Client: The target is holo-[acyl-carrier-protein] synthase from an unclassified Hydrogenobaculum.

Target sequence: MLGIDIIKNIRIAKALERFGYHFLNRVYTEYEINLCKMNVECLSGRFAAKEASIKAFSFLSIRRFSFRDFEVVKSKNGIPELRIKDAYINDFLKAQKLKPFISISHEKEFSVAVCYITKEERIC

Starting antibody Fv: VH: QVQLVQSGAEVKETGESLNISCKVSGNSFLYRFTSWVRQMPGNGLEWMGRIIGLDSDTNYRPSFQGHVTISADKSTSTAYLQWRSLKASDTAMYYCARLTFAENPKGKPNPTFGIWGQGTMVTVSS VL: EIVMTQSPLTLPVTPGAPASISCRSSQSLYYDDGVNLLDWYLQKPGQSPQLLIYLASDRLSGVPDRFSGSGSGTDFTLKISRVEAEDVGVYYCMQSDGSYDFGQGTRLEIK

Modelled complex:
């Protein structure tokens, strides 16, 4: 199950100018706002990752997902990781032995992200 | 820390062209909006328009549309306000201002004009 | 465009006394969740404008707590509980919904 999204970073800058906190609150969690502050690339990468996650999770046919169902956290290694905000969805993933992975890349004016949901592998 | 440094005072005659500048120091000129604000002698503040540095997307107050041109040079982080033909009514103080995201201990970030240039006085005589 | 109307236009105040400045908008500035898109600026003599209050009631960090903003919809008020000499200048309200429209300004003077 795979989703991908690409966004021009300037679209986030324009949304911040137009809608301010309301844009931030509609799309991002408090954790993400505190992590990114007003950094457009940070916000754009997470926007793309959330869109990619919505697309990937649509294959599960459980319900429609929104931006705030997902949270992009920074691991101890500084790597972006996807956290699911809904307890039922987390339980479903555990029962099905599914794990989502994300990746985010930036190139000047763009952010691109992928979300891949695959079977959880046993490690030793 | 962002600073806006404007070009110096101008004394011009009607019909002359003029280009005044606002240089933005610090980060994020490309993803931030720079506005121009007019203050006519003895009068209040009047927003004229704004530009974003990356793609030069502009928006004008309708009363200024076609009377001035707002432009940007992203290589120098500079915004411009331009007249092709000055009128005596163009005599005013002109400020550039940057949208920033105001925050307080209990509030939430929201765009405001948090940083202003020092102003450019333009005097137009007949 | 939204017309912003301030009153009074000139406000002479005895040092230490309270001051109150009114701002009315031609359209509601109310946004969902109790947010109003109204800012207050101070322009001290010979200086550029500076932000005091945003979203009608949120004080910018570093602004003294004697400044408070209130109001909703079309009617807003800036209050100074005890006016000090450094508070002299012209106060502007500004709406930030779409375009940016300033009030005419209120000149605060020490008498």
């Amino acid at each position: 199950m795979l989703g991908i999204d690409i966004i021009k970073n300037i679209r986030i800058a324009k949304a911040l100018e137009r809608f301010g906190y309301h844009f931030l609150n509609r799309v991002y969690t408090e954790y993400e706002i505190n992590l990114c502050k007003m950094n457009v690339e940070c916000l754009s990468g997470r926007f793309a990752a959330k869109e990619a996650s919505i697309k990937a999770f649509s294959f599960l046919s459980i319900r429609r997902f929104s931006f705030r169902d997902f949270e992009v956290v920074k691991s101890k290694n500084g790597i972006p990781e996807l956290r699911i905000k809904d307890a039922y969805i987390n339980d479903f993933l555990k029962a099905q032995k599914l794990k989502p992975f994300i990746s985010i890349s930036h190139e000047k004016e763009f952010s691109v992200a992928v979300c891949y949901i695959t079977k959880e592998e046993r490690i030793c | 820390q962002v600073q806006l440094v404007q070009s110096g005072a101008e004394v011009k005659e009607t019909g002359e062209s003029l280009n005044i500048s606002c240089k933005v120091s610090g980060n994020s000129f490309l993803y931030r909006f720079t506005s121009w604000v007019r203050q006519m002698p003895g009068n209040g503040l009047e927003w004229m328009g704004r530009i974003i540095g990356l793609d030069s997307d502009t928006n004008y107050r309708p009363s200024f549309q076609g009377h001035v041109t707002i432009s940007a040079d992203k290589s120098t982080s500079t915004a411009y306000l331009q007249w092709r033909s000055l009128k005596a009514s163009d005599t005013a103080m002109y400020y550039c201002a940057r949208l920033t995201f105001a925050e307080n201990p209990k509030g939430k970030p929201n765009p405001t004009f948090g940083i202003w240039g020092q102003g450019t006085m333009v005097t137009v005589s007949s | 465009e939204i017309v912003m109307t301030q009153s009074p236009l000139t406000l002479p105040v005895t040092p230490g006394a309270p001051a109150s400045i009114s701002c009315r908008s031609s359209q509601s500035l109310y946004y969902d969740d109790g947010v109003n898109l109204l800012d207050w600026y101070l322009q001290k003599p010979g200086q550029s404008p500076q932000l005091l209050i945003y979203l009608a009631s949120d004080r910018l960090s570093g602004v003294p707590d004697r400044f408070s903003g209130s109001g909703s919809g079309t009617d807003f008020t800036l209050k100074i509980s005890r006016v000090e000499a450094e508070d002299v200048g012209v106060y502007y309200c500004m709406q930030s919904d779409g375009s940016y429209d300033f009030g005419q300004g209120t000149r605060l003077e020490i008498k």

Consultant: All structures and binding effects here are computed estimates, which experiments would have to confirm.

Client: Numbering each chain sequentially, with HC and LC marking the antibody's heavy and light chains and bare residues belonging to the target, what does HC I52L + HC P109A + LC Y100P do?

Consultant: Predicted binding is stronger. HC L52 keeps the contact with I10 and adds K14. In CDR-H3, HC A109 trades M38 for I33 and forms a backbone hydrogen bond to N25, perhaps helped by losing proline's constraints. LC P100 gives up a hydrogen bond to E17. No mutation can be credited alone, but this variant becomes the working design.

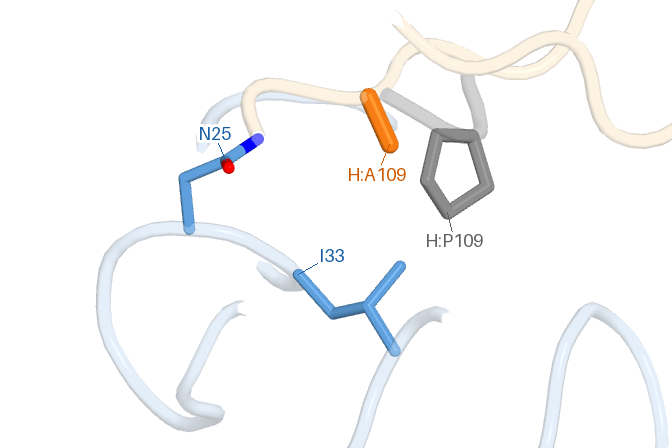
HC P109A near N25 and I33, with the old binder laid onto the new pose (old side chain gray, new orange, target blue). Here and below, any dashes link polar atoms that lie close in one sampled model; some don't hold up in repeat predictions, and the text doesn't count them.

Client: What about HC P111L?

Consultant: Predicted affinity rises. The proline touched G20, L24 and M38, whereas leucine lies against L16 and M38, and HC F33 gains a backbone hydrogen bond to E17. The longer side chain probably fits this hydrophobic patch better. It is carried forward.

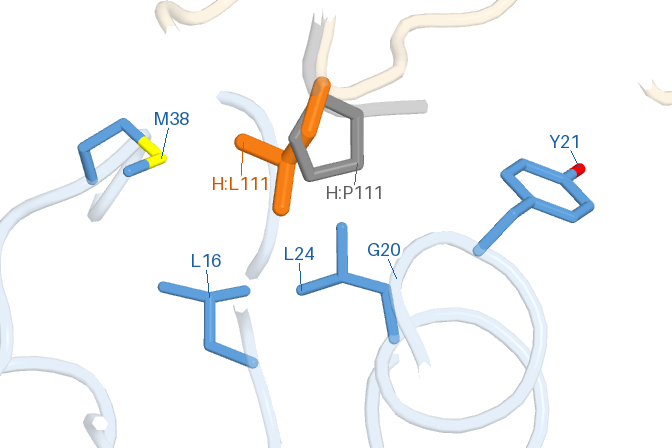
HC P111L with L16, G20, Y21, L24 and M38.

Client: And HC E103L?

Consultant: This is expected to enhance affinity, so it joins the working design. A salt bridge to K37 gives way to packing against N34. Exposed salt bridges often contribute little, because water solvates both charges well, which may explain the favorable trade.

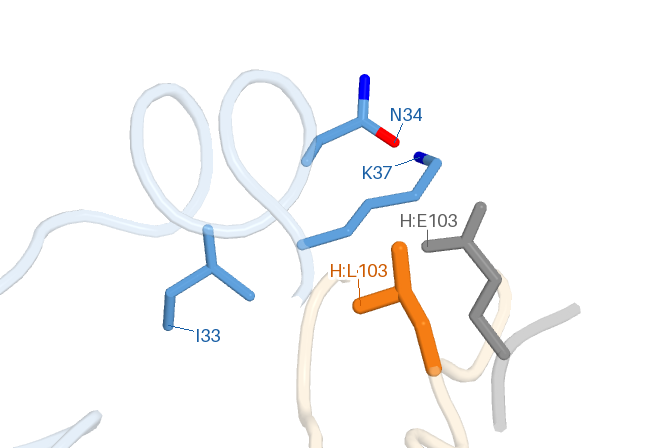
HC E103L with I33, N34 and K37.

Client: How does LC V35S fare?

Consultant: Predicted binding is much weaker. Valine in CDR-L1 rested against Y21. Serine still touches it and adds a hydrogen bond, as does LC D33. Those bonds may not repay the loss of a nonpolar surface beside the ring. Valine stays.

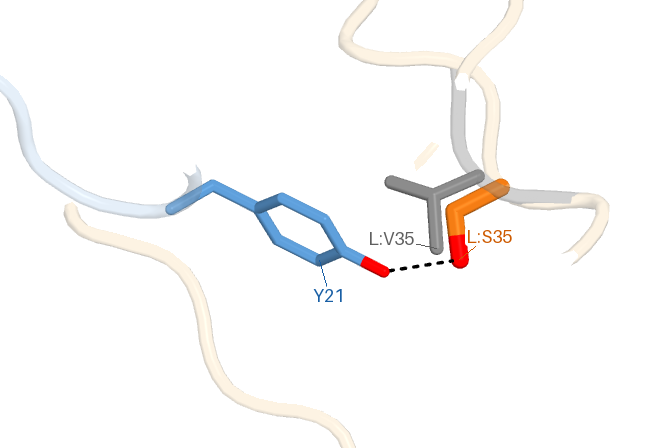
LC V35S beside Y21.

Client: What happens with HC F33Y + HC D57N + HC L111I?

Consultant: Predicted affinity falls, and the variant is dropped. HC Y33 still packs against K14 and E17 but lacks the backbone hydrogen bond. HC N57 loses the salt bridge to K14, HC I111 loses L16 and E17, and HC R32 no longer pairs with E17. Any of these could contribute.

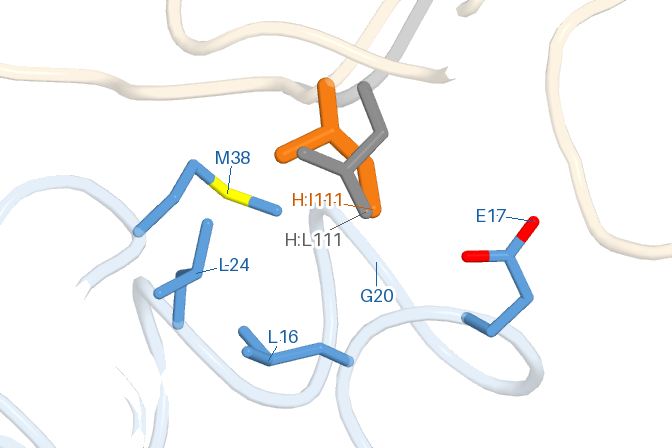
HC L111I with L16, E17, G20, L24 and M38.

Client: And LC Y31V?

Consultant: Predicted binding is essentially unchanged. Valine keeps tyrosine's contact with H22 and also touches Y21, so an aromatic ring seems unnecessary here. The working design keeps tyrosine.

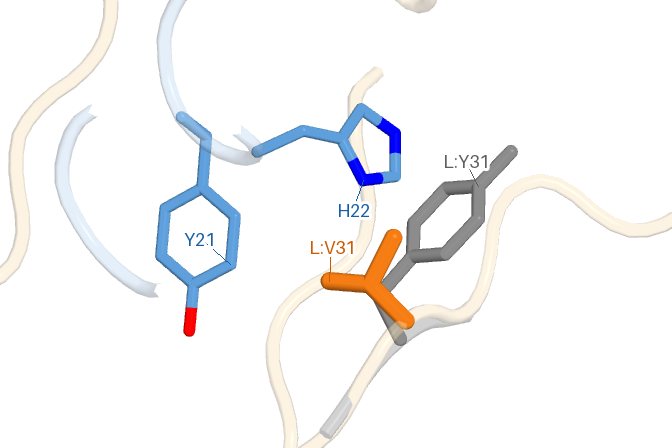
LC Y31V with Y21 and H22.

Client: What about HC F101Y + LC D33T?

Consultant: The pair is expected to reduce affinity sharply and is discarded. HC Y101 retains I33, K37 and M38 and hydrogen-bonds to the backbone of I33. LC T33 bonds to Y21, where aspartate had no stable contact. Meanwhile, HC F33 and HC L111 lose contacts with E17, and HC N110 loses packing against Y21. The new bonds may come at the expense of the surrounding fit.

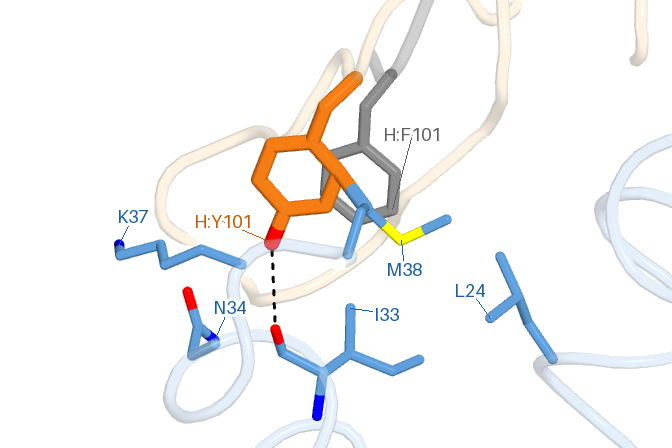
HC F101Y with L24, I33, N34, K37 and M38.

Client: And LC D33G?

Consultant: Predicted affinity holds about level. Aspartate had no lasting partner and glycine only grazes Y21, so little is at stake. Aspartate remains.

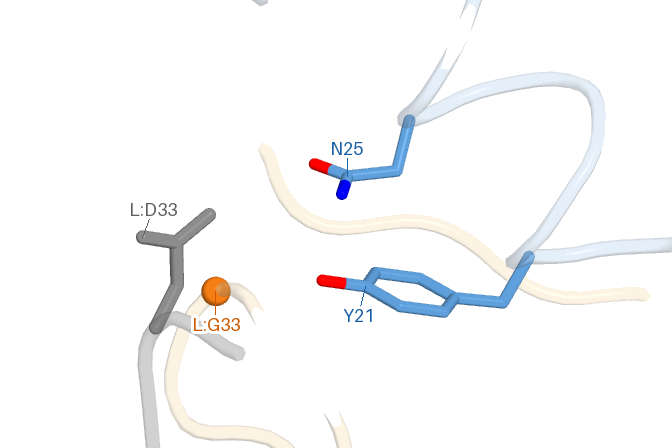
LC D33G near Y21 and N25.

Client: What does HC R32L do?

Consultant: Predicted binding is reduced. Leucine keeps M38 but loses arginine's packing and salt bridge with E17, and HC F33 and HC L99 also lose contacts there. HC R50 pairs with E17 instead, apparently without making up the difference. Arginine is retained.

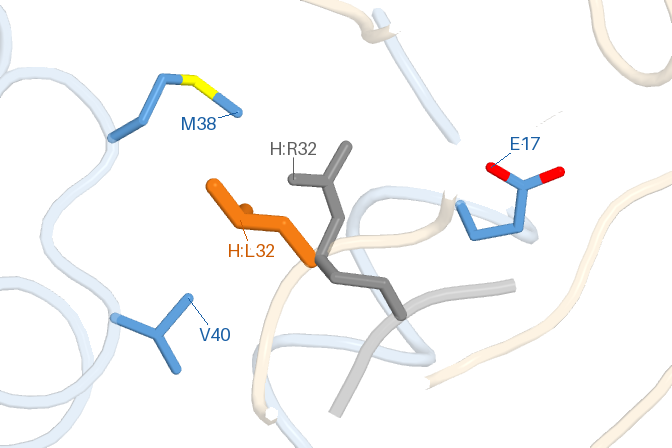
HC R32L with E17, M38 and V40.

Client: How about HC L52Y + LC Y31N + LC D33R?

Consultant: Predicted affinity drops steeply, so the variant is set aside. HC L52 sat against I10 and K14, and LC Y31 against H22, but the new complex cannot be placed reliably. Tyrosine might crowd the target helix, though there are no dependable contacts to show it.

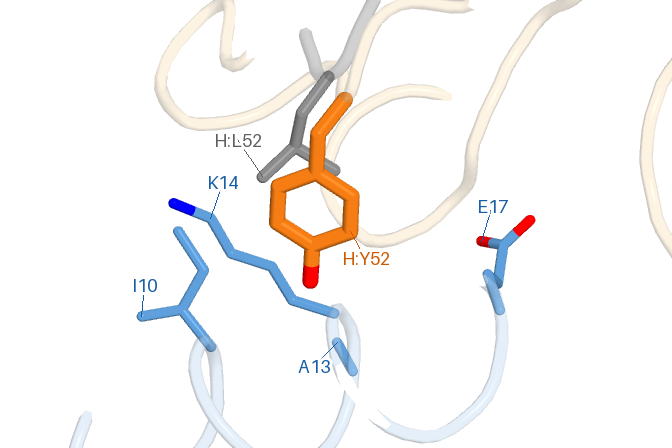
HC L52Y with I10, A13, K14 and E17, the variant laid onto the earlier design's pose.

Client: And HC T100M + LC G98W?

Consultant: Predicted binding hardly moves. HC M100 only brushes M38, as threonine did. LC W98 reaches F19 and H22, where glycine just skimmed R18, yet the extra surface brings no evident gain. Neither is kept.

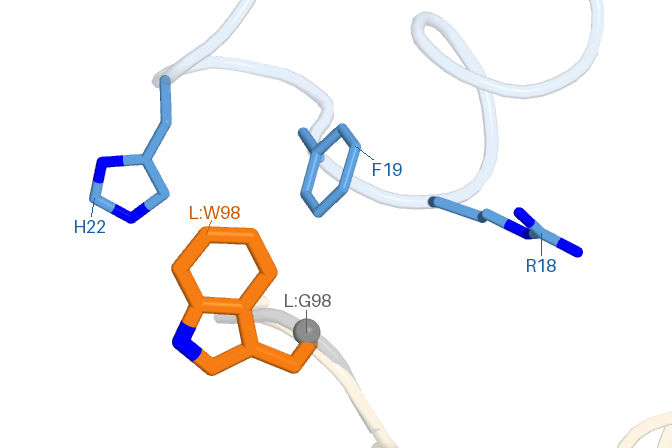
LC G98W with R18, F19 and H22.

Client: What about HC D57W?

Consultant: Predicted affinity stays about the same. Tryptophan gives up the salt bridge to K14 but lies against K14 and R18, so packing may substitute for charge pairing. Aspartate stays in the working design.

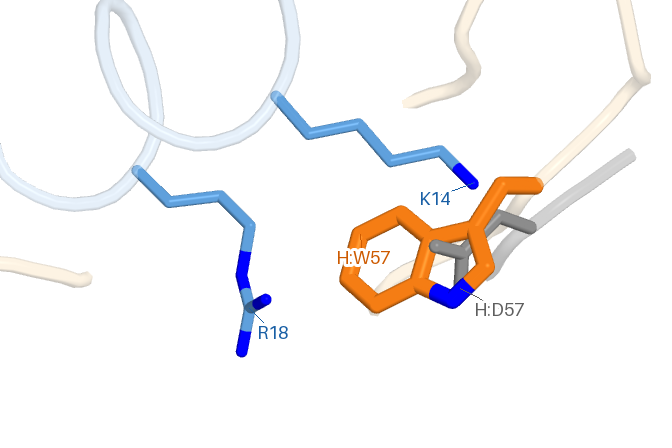
HC D57W with K14 and R18.

Client: And HC Y31N + HC F101M + HC N110Y?

Consultant: Predicted binding is largely unchanged, and none is adopted. HC N31 touches V40 in place of N9 and I10, HC M101 adds L24, and HC Y110 packs against Y21 without asparagine's hydrogen bond to its backbone. The salt bridge from HC R32 to E17 also disappears, so gains may be masking losses.

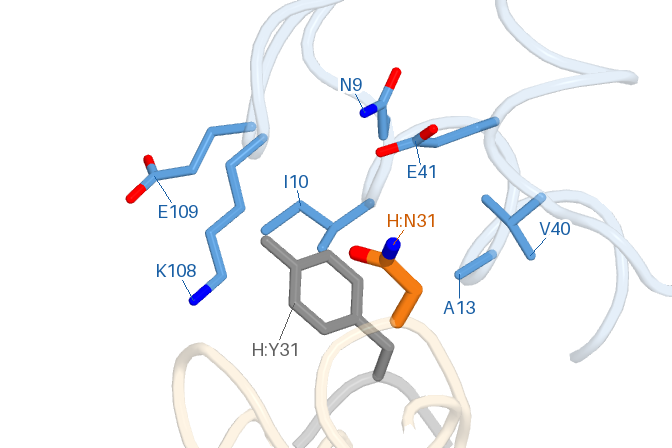
HC Y31N with target N9, I10, A13, V40, E41, K108 and E109.

Client: How does LC Y31E + LC L37Y fare?

Consultant: Predicted binding is far weaker. LC E31 still touches H22, while LC Y37 keeps leucine's contacts with Y21 and H22 and bonds to the H22 backbone. HC F33 loses its hydrogen bond to E17. Burying a charge or adding bulk could be costly, but the contacts don't settle it. Both are dropped.

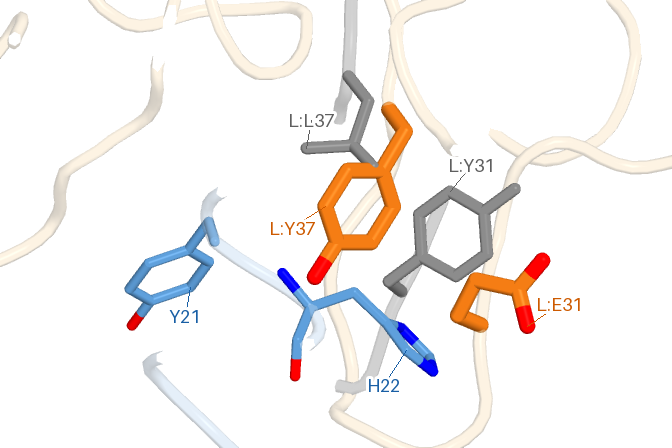
LC L37Y and LC Y31E with Y21 and H22.

Client: What about HC F101L + HC K108Y?

Consultant: Predicted binding is improved, making this the working design. HC L101 holds the same I33, K37 and M38 as phenylalanine. HC Y108 gives up lysine's salt bridge to E30 and only grazes Y21 and N25. HC A109 picks up I33 and HC L111 picks up G20, while HC L103 leaves N34. The loop may settle more snugly, though neither mutation is isolated.

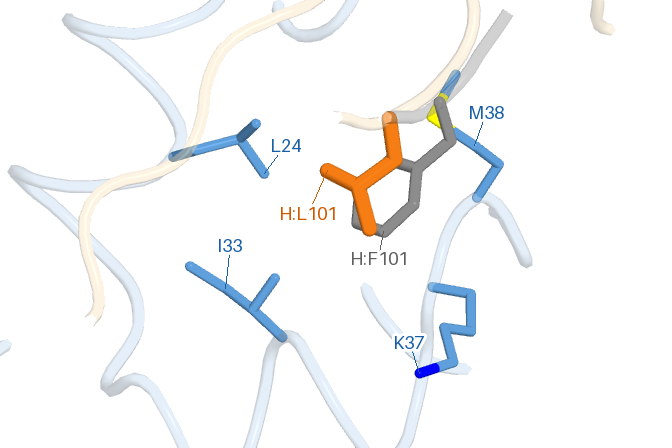
HC F101L with L24, I33, K37 and M38.

Client: And HC G107S + HC Y108L?

Consultant: They are expected to reduce affinity greatly and are not carried forward. The original residues only skimmed Y21, N25 and E30, and the variant has no trustworthy binding arrangement. Glycine may allow a loop conformation that serine disfavors, but that is conjecture.

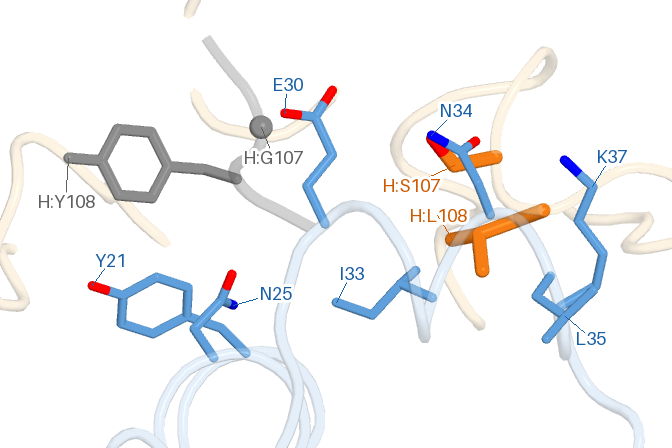
HC Y108L and HC G107S with Y21, N25, E30, I33, N34, L35 and K37, the variant laid onto the earlier design's pose.

Client: What does HC Y108T do?

Consultant: Predicted affinity is about unchanged. Threonine packs against Y21, which tyrosine hardly reached, suggesting that the ring contributes little. Tyrosine is kept.

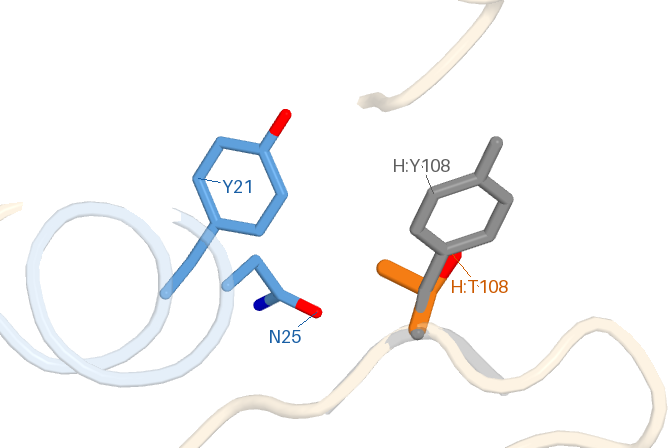
HC Y108T with Y21 and N25.

Client: Which design comes out best?

Consultant: The one carrying HC I52L + HC F101L + HC E103L + HC K108Y + HC P109A + HC P111L + LC Y100P. Its predicted binding is much stronger than the starting antibody's, and its interface is modelled with confidence.

Final sequence: VH: QVQLVQSGAEVKETGESLNISCKVSGNSFLYRFTSWVRQMPGNGLEWMGRILGLDSDTNYRPSFQGHVTISADKSTSTAYLQWRSLKASDTAMYYCARLTLALNPKGYANLTFGIWGQGTMVTVSS VL: EIVMTQSPLTLPVTPGAPASISCRSSQSLYYDDGVNLLDWYLQKPGQSPQLLIYLASDRLSGVPDRFSGSGSGTDFTLKISRVEAEDVGVYYCMQSDGSPDFGQGTRLEIK

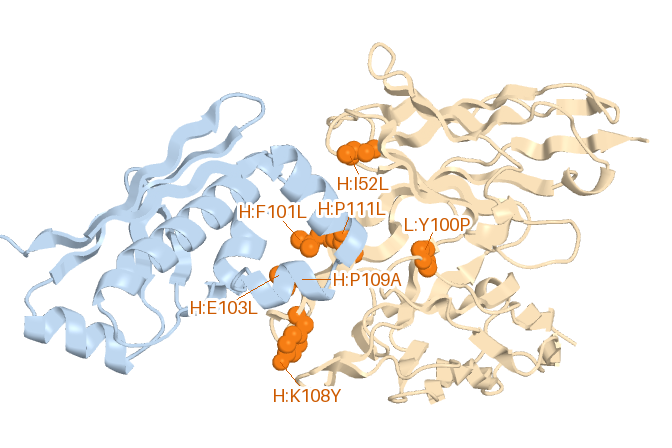
The final complex, with the target pale blue, the binder pale orange and side chains that differ from the start as orange spheres.

Client: So what does this target want from a binder?

Consultant: The predictions favor aliphatic side chains in CDR-H3: leucines at HC 101 and HC 111 against L16, I33 and M38, another at HC 103 by E30, and alanine at HC 109, whose backbone bonds to N25.

Along the helix bearing I10, K14 and E17, they favor packing from HC Y31, HC F33, HC L52 and HC L54, with HC R32 pairing with E17 and HC D55 with K14. HC 57 accepts aspartate or tryptophan. Y21 and H22 suit nonpolar partners: LC V35, LC L37, and tyrosine or valine at LC 31.

They disfavor serine at LC 35 and leucine at HC 32. Tyrosine at HC 52, HC 101 or LC 37, asparagine or glutamate at LC 31, and replacing HC G107 also warrant caution, though these appear only in combinations. Above all, avoid trading a good nonpolar fit for an extra hydrogen bond.